Student: The target is the CRISPR-associated endoribonuclease Cas2 from Myxococcota.

Target sequence: MRRHYLVTYDISNDLRLRRVHAIVRDFGQAVQYSVFLARLNEAQRAELRRQLSQVIHHEEDQVLLFDLGLVHGVHEIELPRHEAIGRAIDSDTRRVVVI

Starting binder sequence: SVEERVEEVRRQLEEGIRRVEELERKVAAREPGALEEIEALREELARRLQETHEHIKRYGRQDFPDLLFQLAVLYVALGMVREEALAQ

Backbone model:
């Protein structure tokens, strides 16, 4: 079963940025230059997480994966669950799931 | 201010929801011109997604990840309306 994911990233090094971009392009479509949309099953999500984890700097870089679920329309907008790889969102972050 | 930025994004989301709901009705009614409006709104929402992501990096407020999520759901919903329109 594939679910919708939003993938966002902030990579502080040009070489790592190129590697991250190459990885996410294999899994989804760019919405903007650091914002990607993908439909992934569990195996694909795990592989994406694994590949990103291998290339980012875990103290400097941030990748967020937002599990959007099955989108049925605007009336189904719910509060999010999301995952972060690397540096966490600021101290007020309550919905970050570390991969 | 950070509070003004949060309110701006929230206002954009609320307006976006109303516009997508209107487009849903236009597509269901097979009104002409709906696809052009859909594409314009898709481009606008894409820009808002990028801007809101940049606010996460800049401000660190939990409001922005929550709003980014909601904008993303809206963007996906608009994509479904687009697919329905194209199927006609």
């Amino acid at each position: 079963m594939r679910r919708h994911y939003l993938v966002t990233y902030d990579i502080s090094n040009d070489l790592r940025l190129r590697r991250v971009h190459a990885i996410v392009r294999d899994f989804g479509q760019a919405v903007q230059y650091s914002v990607f949309l993908a439909r992934l099953n569990e195996a694909q999500r795990a592989e994406l997480r694994r590949q990103l984890s291998q290339v980012i700097h875990h103290e400097e870089d941030q990748v967020l994966l937002f599990d959007l679920g099955l989108v049925h329309g605007v009336h189904e907008i719910e509060l999010p669950r999301h995952e972060a790889i690397g540096r966490a969102i600021d101290s007020d972050t309550r919905r970050v799931v570390v991969i | 201010s950070v509070e003004e930025r949060v309110e701006e994004v929230r206002r954009q989301l609320e307006e976006g929801i109303r516009r997508v709901e209107e487009l849903e009705r236009k597509v269901a009614a097979r009104e002409p011109g709906a696809l052009e409006e859909i594409e314009a709104l898709r481009e606008e929402l894409a820009r808002r997604l990028q801007e809101t992501h940049e606010h996460i990096k800049r401000y660190g407020r939990q409001d922005f990840p929550d709003l980014l999520f909601q904008l993303a759901v809206l963007y996906v919903a608009l994509g479904m309306v687009r697919e329905e329109a194209l199927a006609q």

Tutor: Every structure and effect we discuss comes from computer prediction rather than measurement.

Student: What does E24D/D66E/A72L do in the first trial?

Tutor: It is predicted to diminish binding greatly. In the starting binder, Ala72 rests against target Leu6 and Leu68, Glu24 grazes the target, and Asp66 has no steady contact. The variant cannot be placed reliably. Leucine may crowd the alanine's site, but the three mutations cannot be separated.

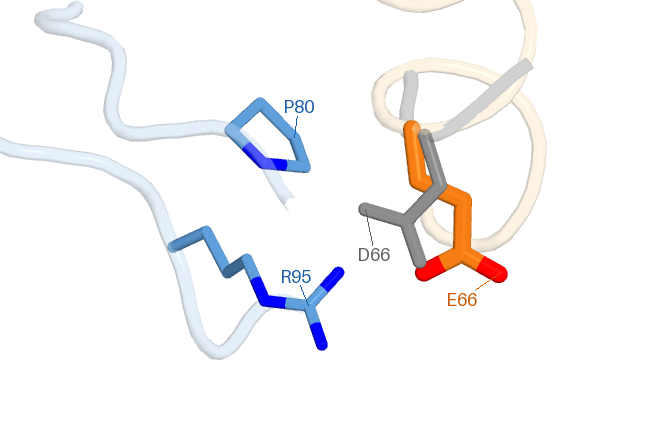
D66E near target Pro80 and Arg95, with the old side chain gray, the new one orange and target residues blue. In every panel, a dashed line is a polar contact in that particular model; the discussion ignores those that don't recur across predictions.

Student: What about M80Q?

Tutor: Predicted binding is improved, and this becomes the baseline. Binder Met80 lies against target Val71, whereas Gln80 hydrogen-bonds to that residue's backbone. Glutamine has similar reach but ends in an amide, which probably suits an accessible backbone group better.

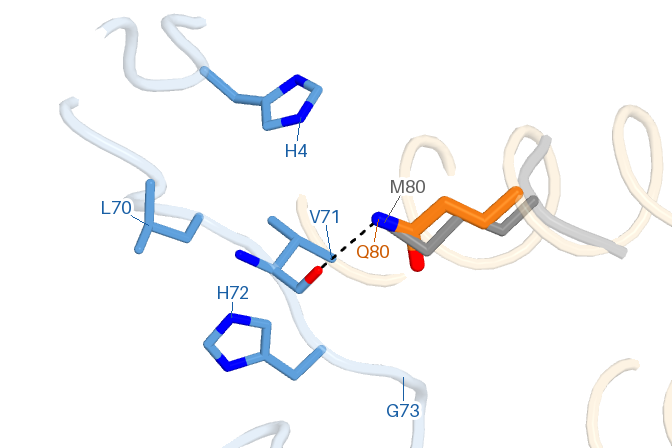
M80Q beside target Leu70, Val71 and His72.

Student: How does E24K/Q50A/L74I fare?

Tutor: Predicted binding is reduced. Binder Ala50 still touches target Gln32 but cannot make glutamine's hydrogen bonds to target Ser34. Binder Ile74 loses leucine's contacts with target Val74 and Ile77, and Lys24 finds no steady partner. The binder shifts, gaining a salt bridge from its Glu83 to target Arg39 but losing packing along its first helix.

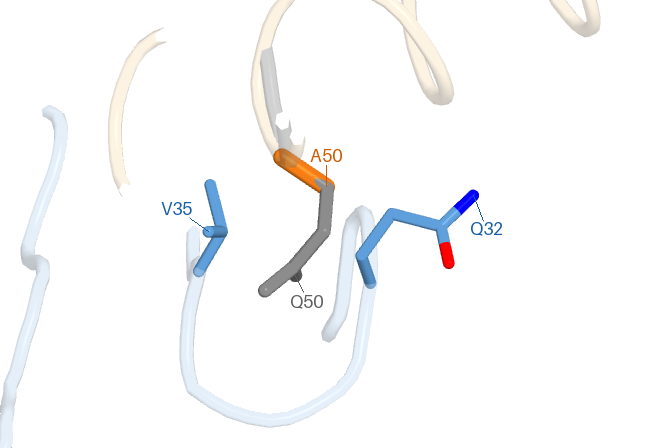
Q50A with target Gln32 and Val35.

Student: And L49Y/D66S/V73I?

Tutor: Predicted binding is sharply reduced, leaving no dependable arrangement to inspect. In the baseline, binder Val73 sits among target Leu68, Val71 and Ile77, Asp66 touches target Pro80, and Leu49 skims target Val31 and Val35. Those contacts don't reveal which mutation is responsible.

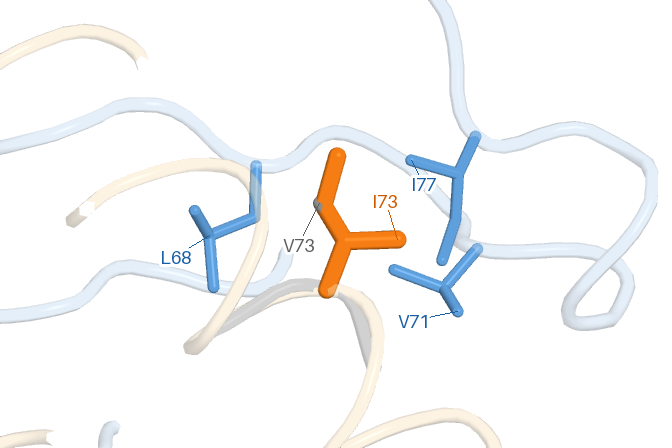
V73I among target Leu68, Val71 and Ile77.

Student: What happens with E21Q/E24I/L68A?

Tutor: These mutations are predicted to diminish binding severely, and the binder's placement becomes uncertain. Its Glu21 and, more faintly, Glu24 originally touch target Val74, while its Leu68 meets target Leu6 and Phe66. Alanine would leave that hydrophobic patch less covered, a plausible cause that this trial doesn't isolate.

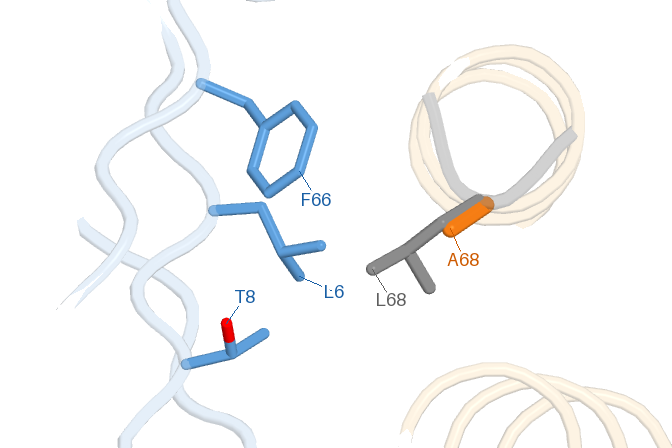
L68A facing target Leu6, Thr8 and Phe66.

Student: What is the effect of Y59H?

Tutor: It is predicted to diminish binding. Neither tyrosine nor histidine at this position in the binder's second helix touches the target steadily. Binder Ala46 loses contact with target Val31, but the contacts offer no clear explanation.

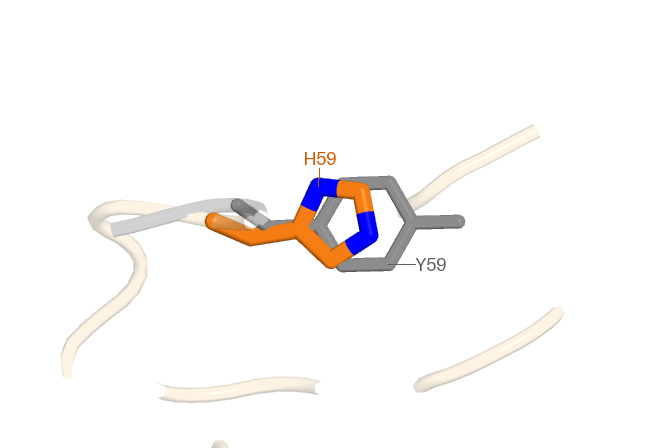
Y59H, with no target residue close enough to draw.

Student: How about T52V/H53K/A72G?

Tutor: Predicted binding is much reduced, with no trustworthy placement. Baseline His53 lies against target Thr8, Tyr9 and Val35 and hydrogen-bonds to the Tyr9 backbone, a fit that flexible lysine may not reproduce. Binder Gly72 lacks the methyl group that meets target Leu6 and Leu68, and could loosen its helix. Binder Thr52 has no steady contact to lose.

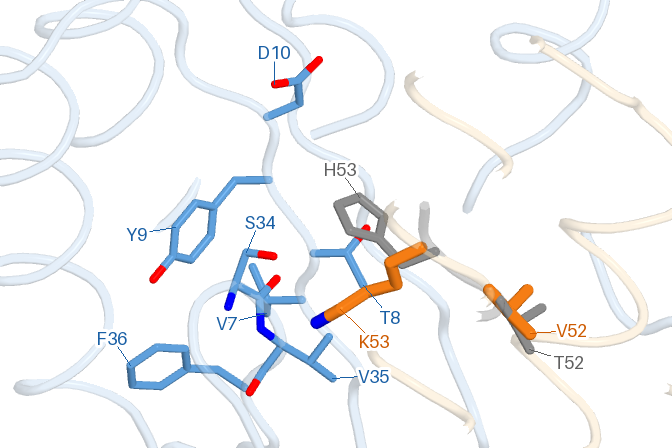
H53K and T52V near target Thr8, Tyr9 and Val35.

Student: What does H53Y/F69K/V73R give?

Tutor: Predicted binding is greatly reduced. The binder moves, and all three positions change partners. Its residue 53 leaves the target's Tyr9 region for His4, Leu37 and Leu68. Its residue 69 trades target Phe66 and Leu68 for Thr8, Ser34 and Val35, and its residue 73 swaps hydrophobic packing for a hydrogen bond to target Gln62. The salt bridge from binder Lys57 to target Asp10 also disappears, and the new contacts apparently don't compensate.

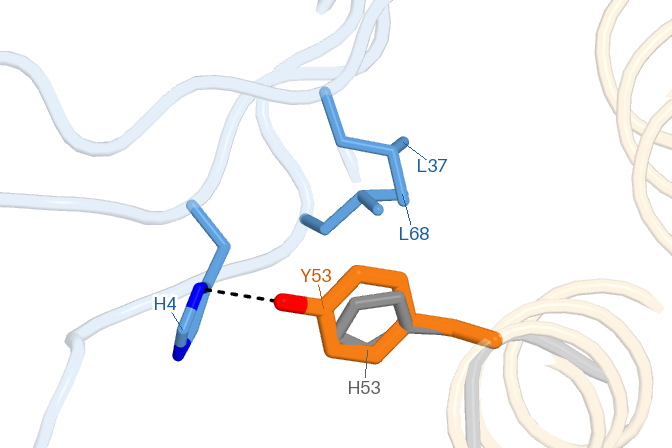
H53Y with target His4, Leu37 and Leu68.

Student: And the trial with A46L/D66S/L74I?

Tutor: It is predicted to diminish binding steeply. In the baseline, Ala46 meets target Val31 and Gln32, Asp66 meets target Pro80, and Leu74 meets target Val74 and Ile77. Added bulk at 46 or altered branching at 74 might disturb the fit, but the variant's complex is too uncertain to tell.

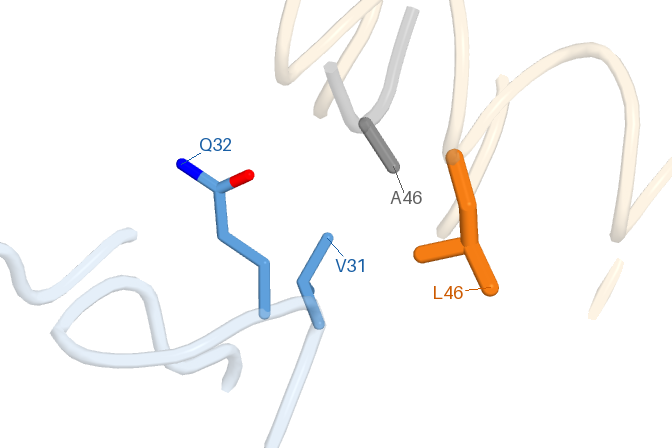
A46L beside target Val31 and Gln32.

Student: What comes of H53F/L68V/V76I?

Tutor: Predicted binding is heavily reduced, and no reliable complex emerges. Phenylalanine cannot supply binder His53's hydrogen bond to the target Tyr9 backbone. Valine shortens the reach toward target Leu6 and Phe66, while isoleucine enlarges a residue already touching target His4, Leu37 and Val71. Any of these could contribute.

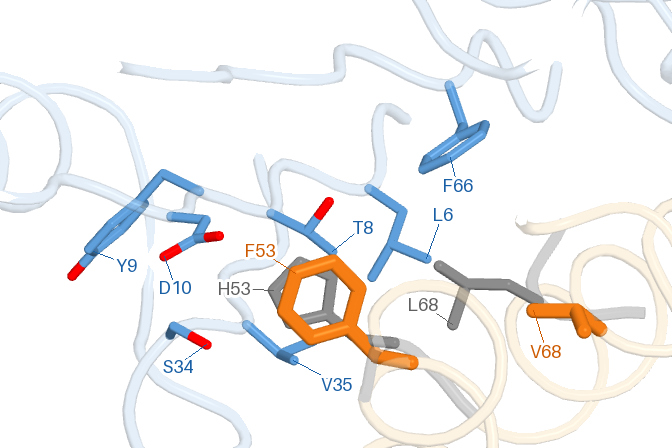
H53F and L68V near target Leu6, Thr8, Tyr9 and Phe66.

Student: How does E21T/L49A/A72T compare?

Tutor: Predicted binding is again greatly reduced, without a dependable placement. Baseline Glu21 touches target Val74, and Leu49 only brushes target Val31 and Val35. Binder Thr72 would bring a branched, polar group to target Leu6 and Leu68. Alanine may fit that spot particularly well, though its replacements have all come with other mutations.

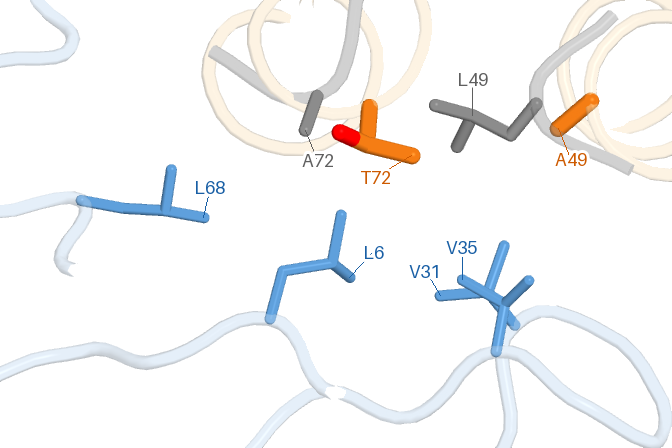
A72T and L49A with target Leu6, Val31, Val35 and Leu68.

Student: What about K57R/L68I/Q70P?

Tutor: The combination is predicted to diminish binding sharply. Binder Arg57 still touches target Asp10 but loses the salt bridge, while Ile68 retains target Leu6 and Phe66. Binder Pro70 gives up glutamine's contact with target Ile77 and its hydrogen bond to the target Glu78 backbone. Proline may also distort the third helix. The binder shifts, and its Gln50 loses a hydrogen bond to the target Ser34 backbone.

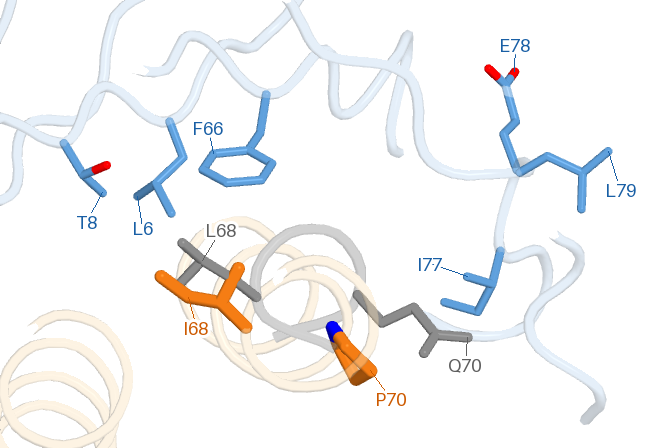
L68I and Q70P near target Leu6, Phe66, Ile77 and Glu78.

Student: What does V73K do?

Tutor: Predicted binding is essentially unchanged, so the baseline still carries only M80Q. Binder Lys73 keeps valine's contacts with target Leu68 and Ile77, presumably through its hydrocarbon stem, but loses Val71. Elsewhere, binder Arg10 gains a hydrogen bond to the target Pro80 backbone, and binder Leu13 and Glu14 reach target Leu79, with no evident net benefit.

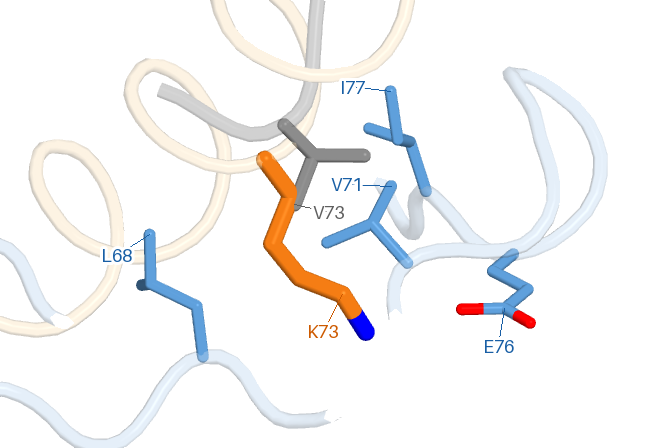
V73K among target Leu68, Val71 and Ile77.

Student: And D66A/F69W/A72I?

Tutor: Predicted binding is severely reduced, and the new contacts cannot be established. Baseline Asp66 touches target Pro80, while Phe69 and Ala72 together cover target Leu6, Phe66 and Leu68. Enlarging two neighbors on one helix face may overfill the space against those strands.

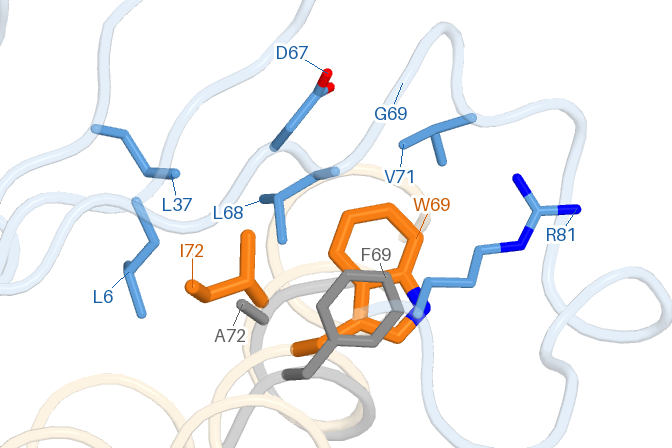
F69W and A72I near target Leu6, Leu37 and Leu68.

Student: What happens with F69E/V73K/A77V?

Tutor: This set is predicted to boost binding, and all three join M80Q in the baseline. Binder Glu69 keeps phenylalanine's contact with target Phe66, loses target Leu68 and forms a salt bridge with target Arg95. Binder Val77 touches target Gly73 and Val74, as alanine does. Binder Lys73 and the first helix make the contacts seen with V73K alone. Since that mutation is neutral by itself, the new charge pair or fuller packing at 77 may supply the gain, but neither is isolated.

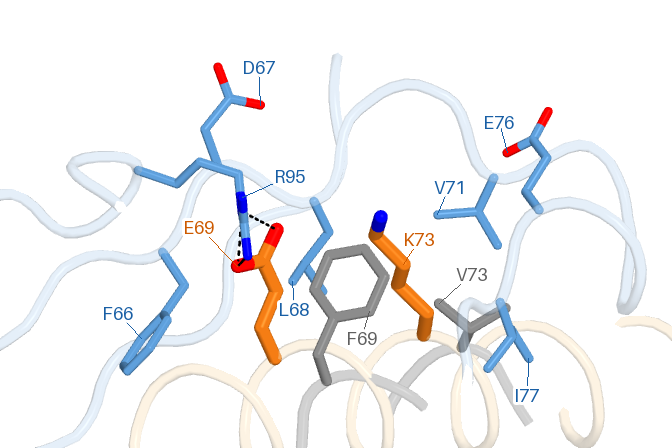
F69E and V73K with target Phe66, Leu68, Ile77 and Arg95.

Student: How does Q80N fare?

Tutor: It leaves predicted binding about unchanged, and Gln80 stays. The shorter asparagine loses the hydrogen bond to the target Val71 backbone and only grazes that residue, while binder Lys73 gains contact with it. That may compensate, or the hydrogen bond may matter less than M80Q suggests, with a polar replacement for methionine being enough.

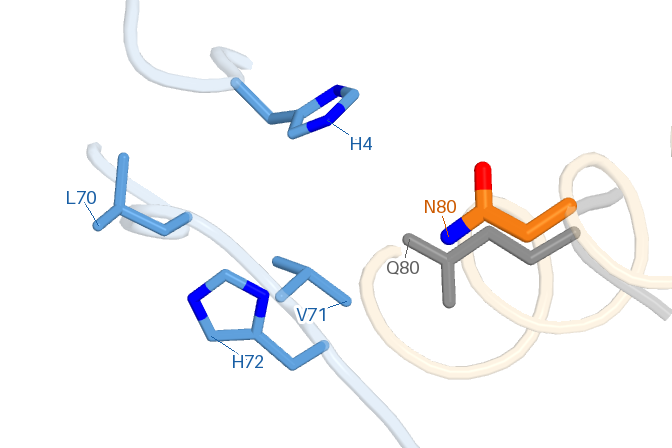
Q80N beside target Leu70, Val71 and His72.

Student: What is the effect of L68Y?

Tutor: This mutation alone is predicted to diminish binding greatly, leaving no reliable placement. Binder Leu68 fits against target Leu6 and Phe66, where tyrosine's ring and hydroxyl are probably hard to accommodate. A need for leucine's particular shape would also fit the trials containing alanine, valine and isoleucine there.

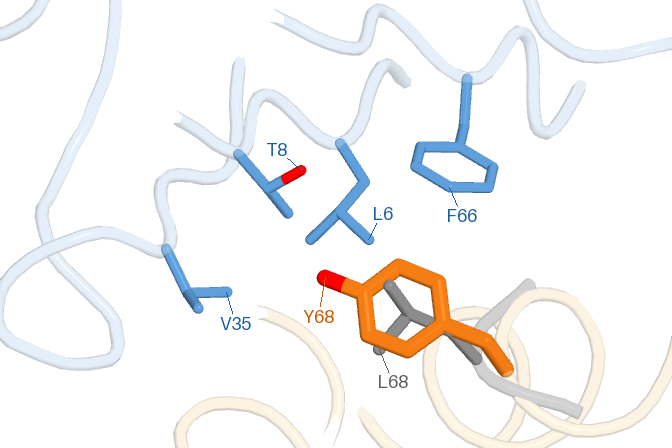
L68Y facing target Leu6, Thr8, Val35 and Phe66.

Student: What about L13F/L67M/E69T?

Tutor: Predicted binding is strongly reduced. Binder Phe13 keeps target Leu79 and adds Pro80, which Met67 touches just as leucine does. Binder Thr69 meets target Phe66 and Leu68 but has no charge to pair with Arg95. Elsewhere, binder Gln62 gains target Ile89, while binder His53 and Ile56 lose packing against target Tyr9 and Leu64, respectively. The missing salt bridge is a reasonable suspect, though the other mutations may contribute.

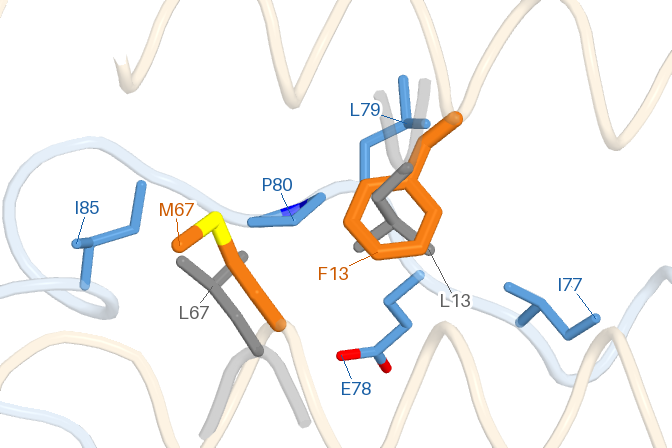
L13F and L67M near target Ile77, Leu79 and Pro80.

Student: Which design comes out best overall?

Tutor: The one carrying F69E/V73K/A77V/M80Q. Its predicted binding is greatly improved over the start, and its interface is modelled with confidence.

Final binder sequence: SVEERVEEVRRQLEEGIRRVEELERKVAAREPGALEEIEALREELARRLQETHEHIKRYGRQDFPDLLEQLAKLYVVLGQVREEALAQ

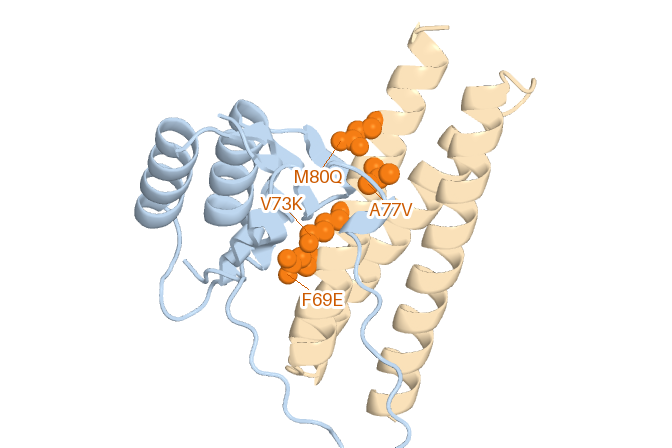
The whole final complex, with the target pale blue, the binder pale orange and side chains that differ from the start as orange spheres.

Student: So what does this target want from a binder?

Tutor: The predictions favor a closely fitted hydrophobic face on the binder's third helix. Leucine at 68, against target Leu6 and Phe66, has the clearest support. Beside it, the binder's small Ala72 and its Tyr75 and Val76 cover the target's strands, while its Leu74 and Val77 meet the target stretch from Gly73 to Ile77.

Around that face, they favor polar side chains with matching partners. Binder Gln50 hydrogen-bonds to target Ser34, His53 to target Thr8 and Tyr9, and Gln70 to the target Glu78 backbone. Binder Lys57 pairs with target Asp10, and binder Asp66 and Glu69 pair with target Arg95. Binder position 73 accepts valine or lysine, and 80 accepts glutamine or asparagine.

The predictions argue against tyrosine at binder position 68 and histidine at 59. More tentatively, because those mutations come in groups, they disfavor resizing Ala72, replacing His53, removing the polar contacts at 50, 57 or 69, and putting proline at 70.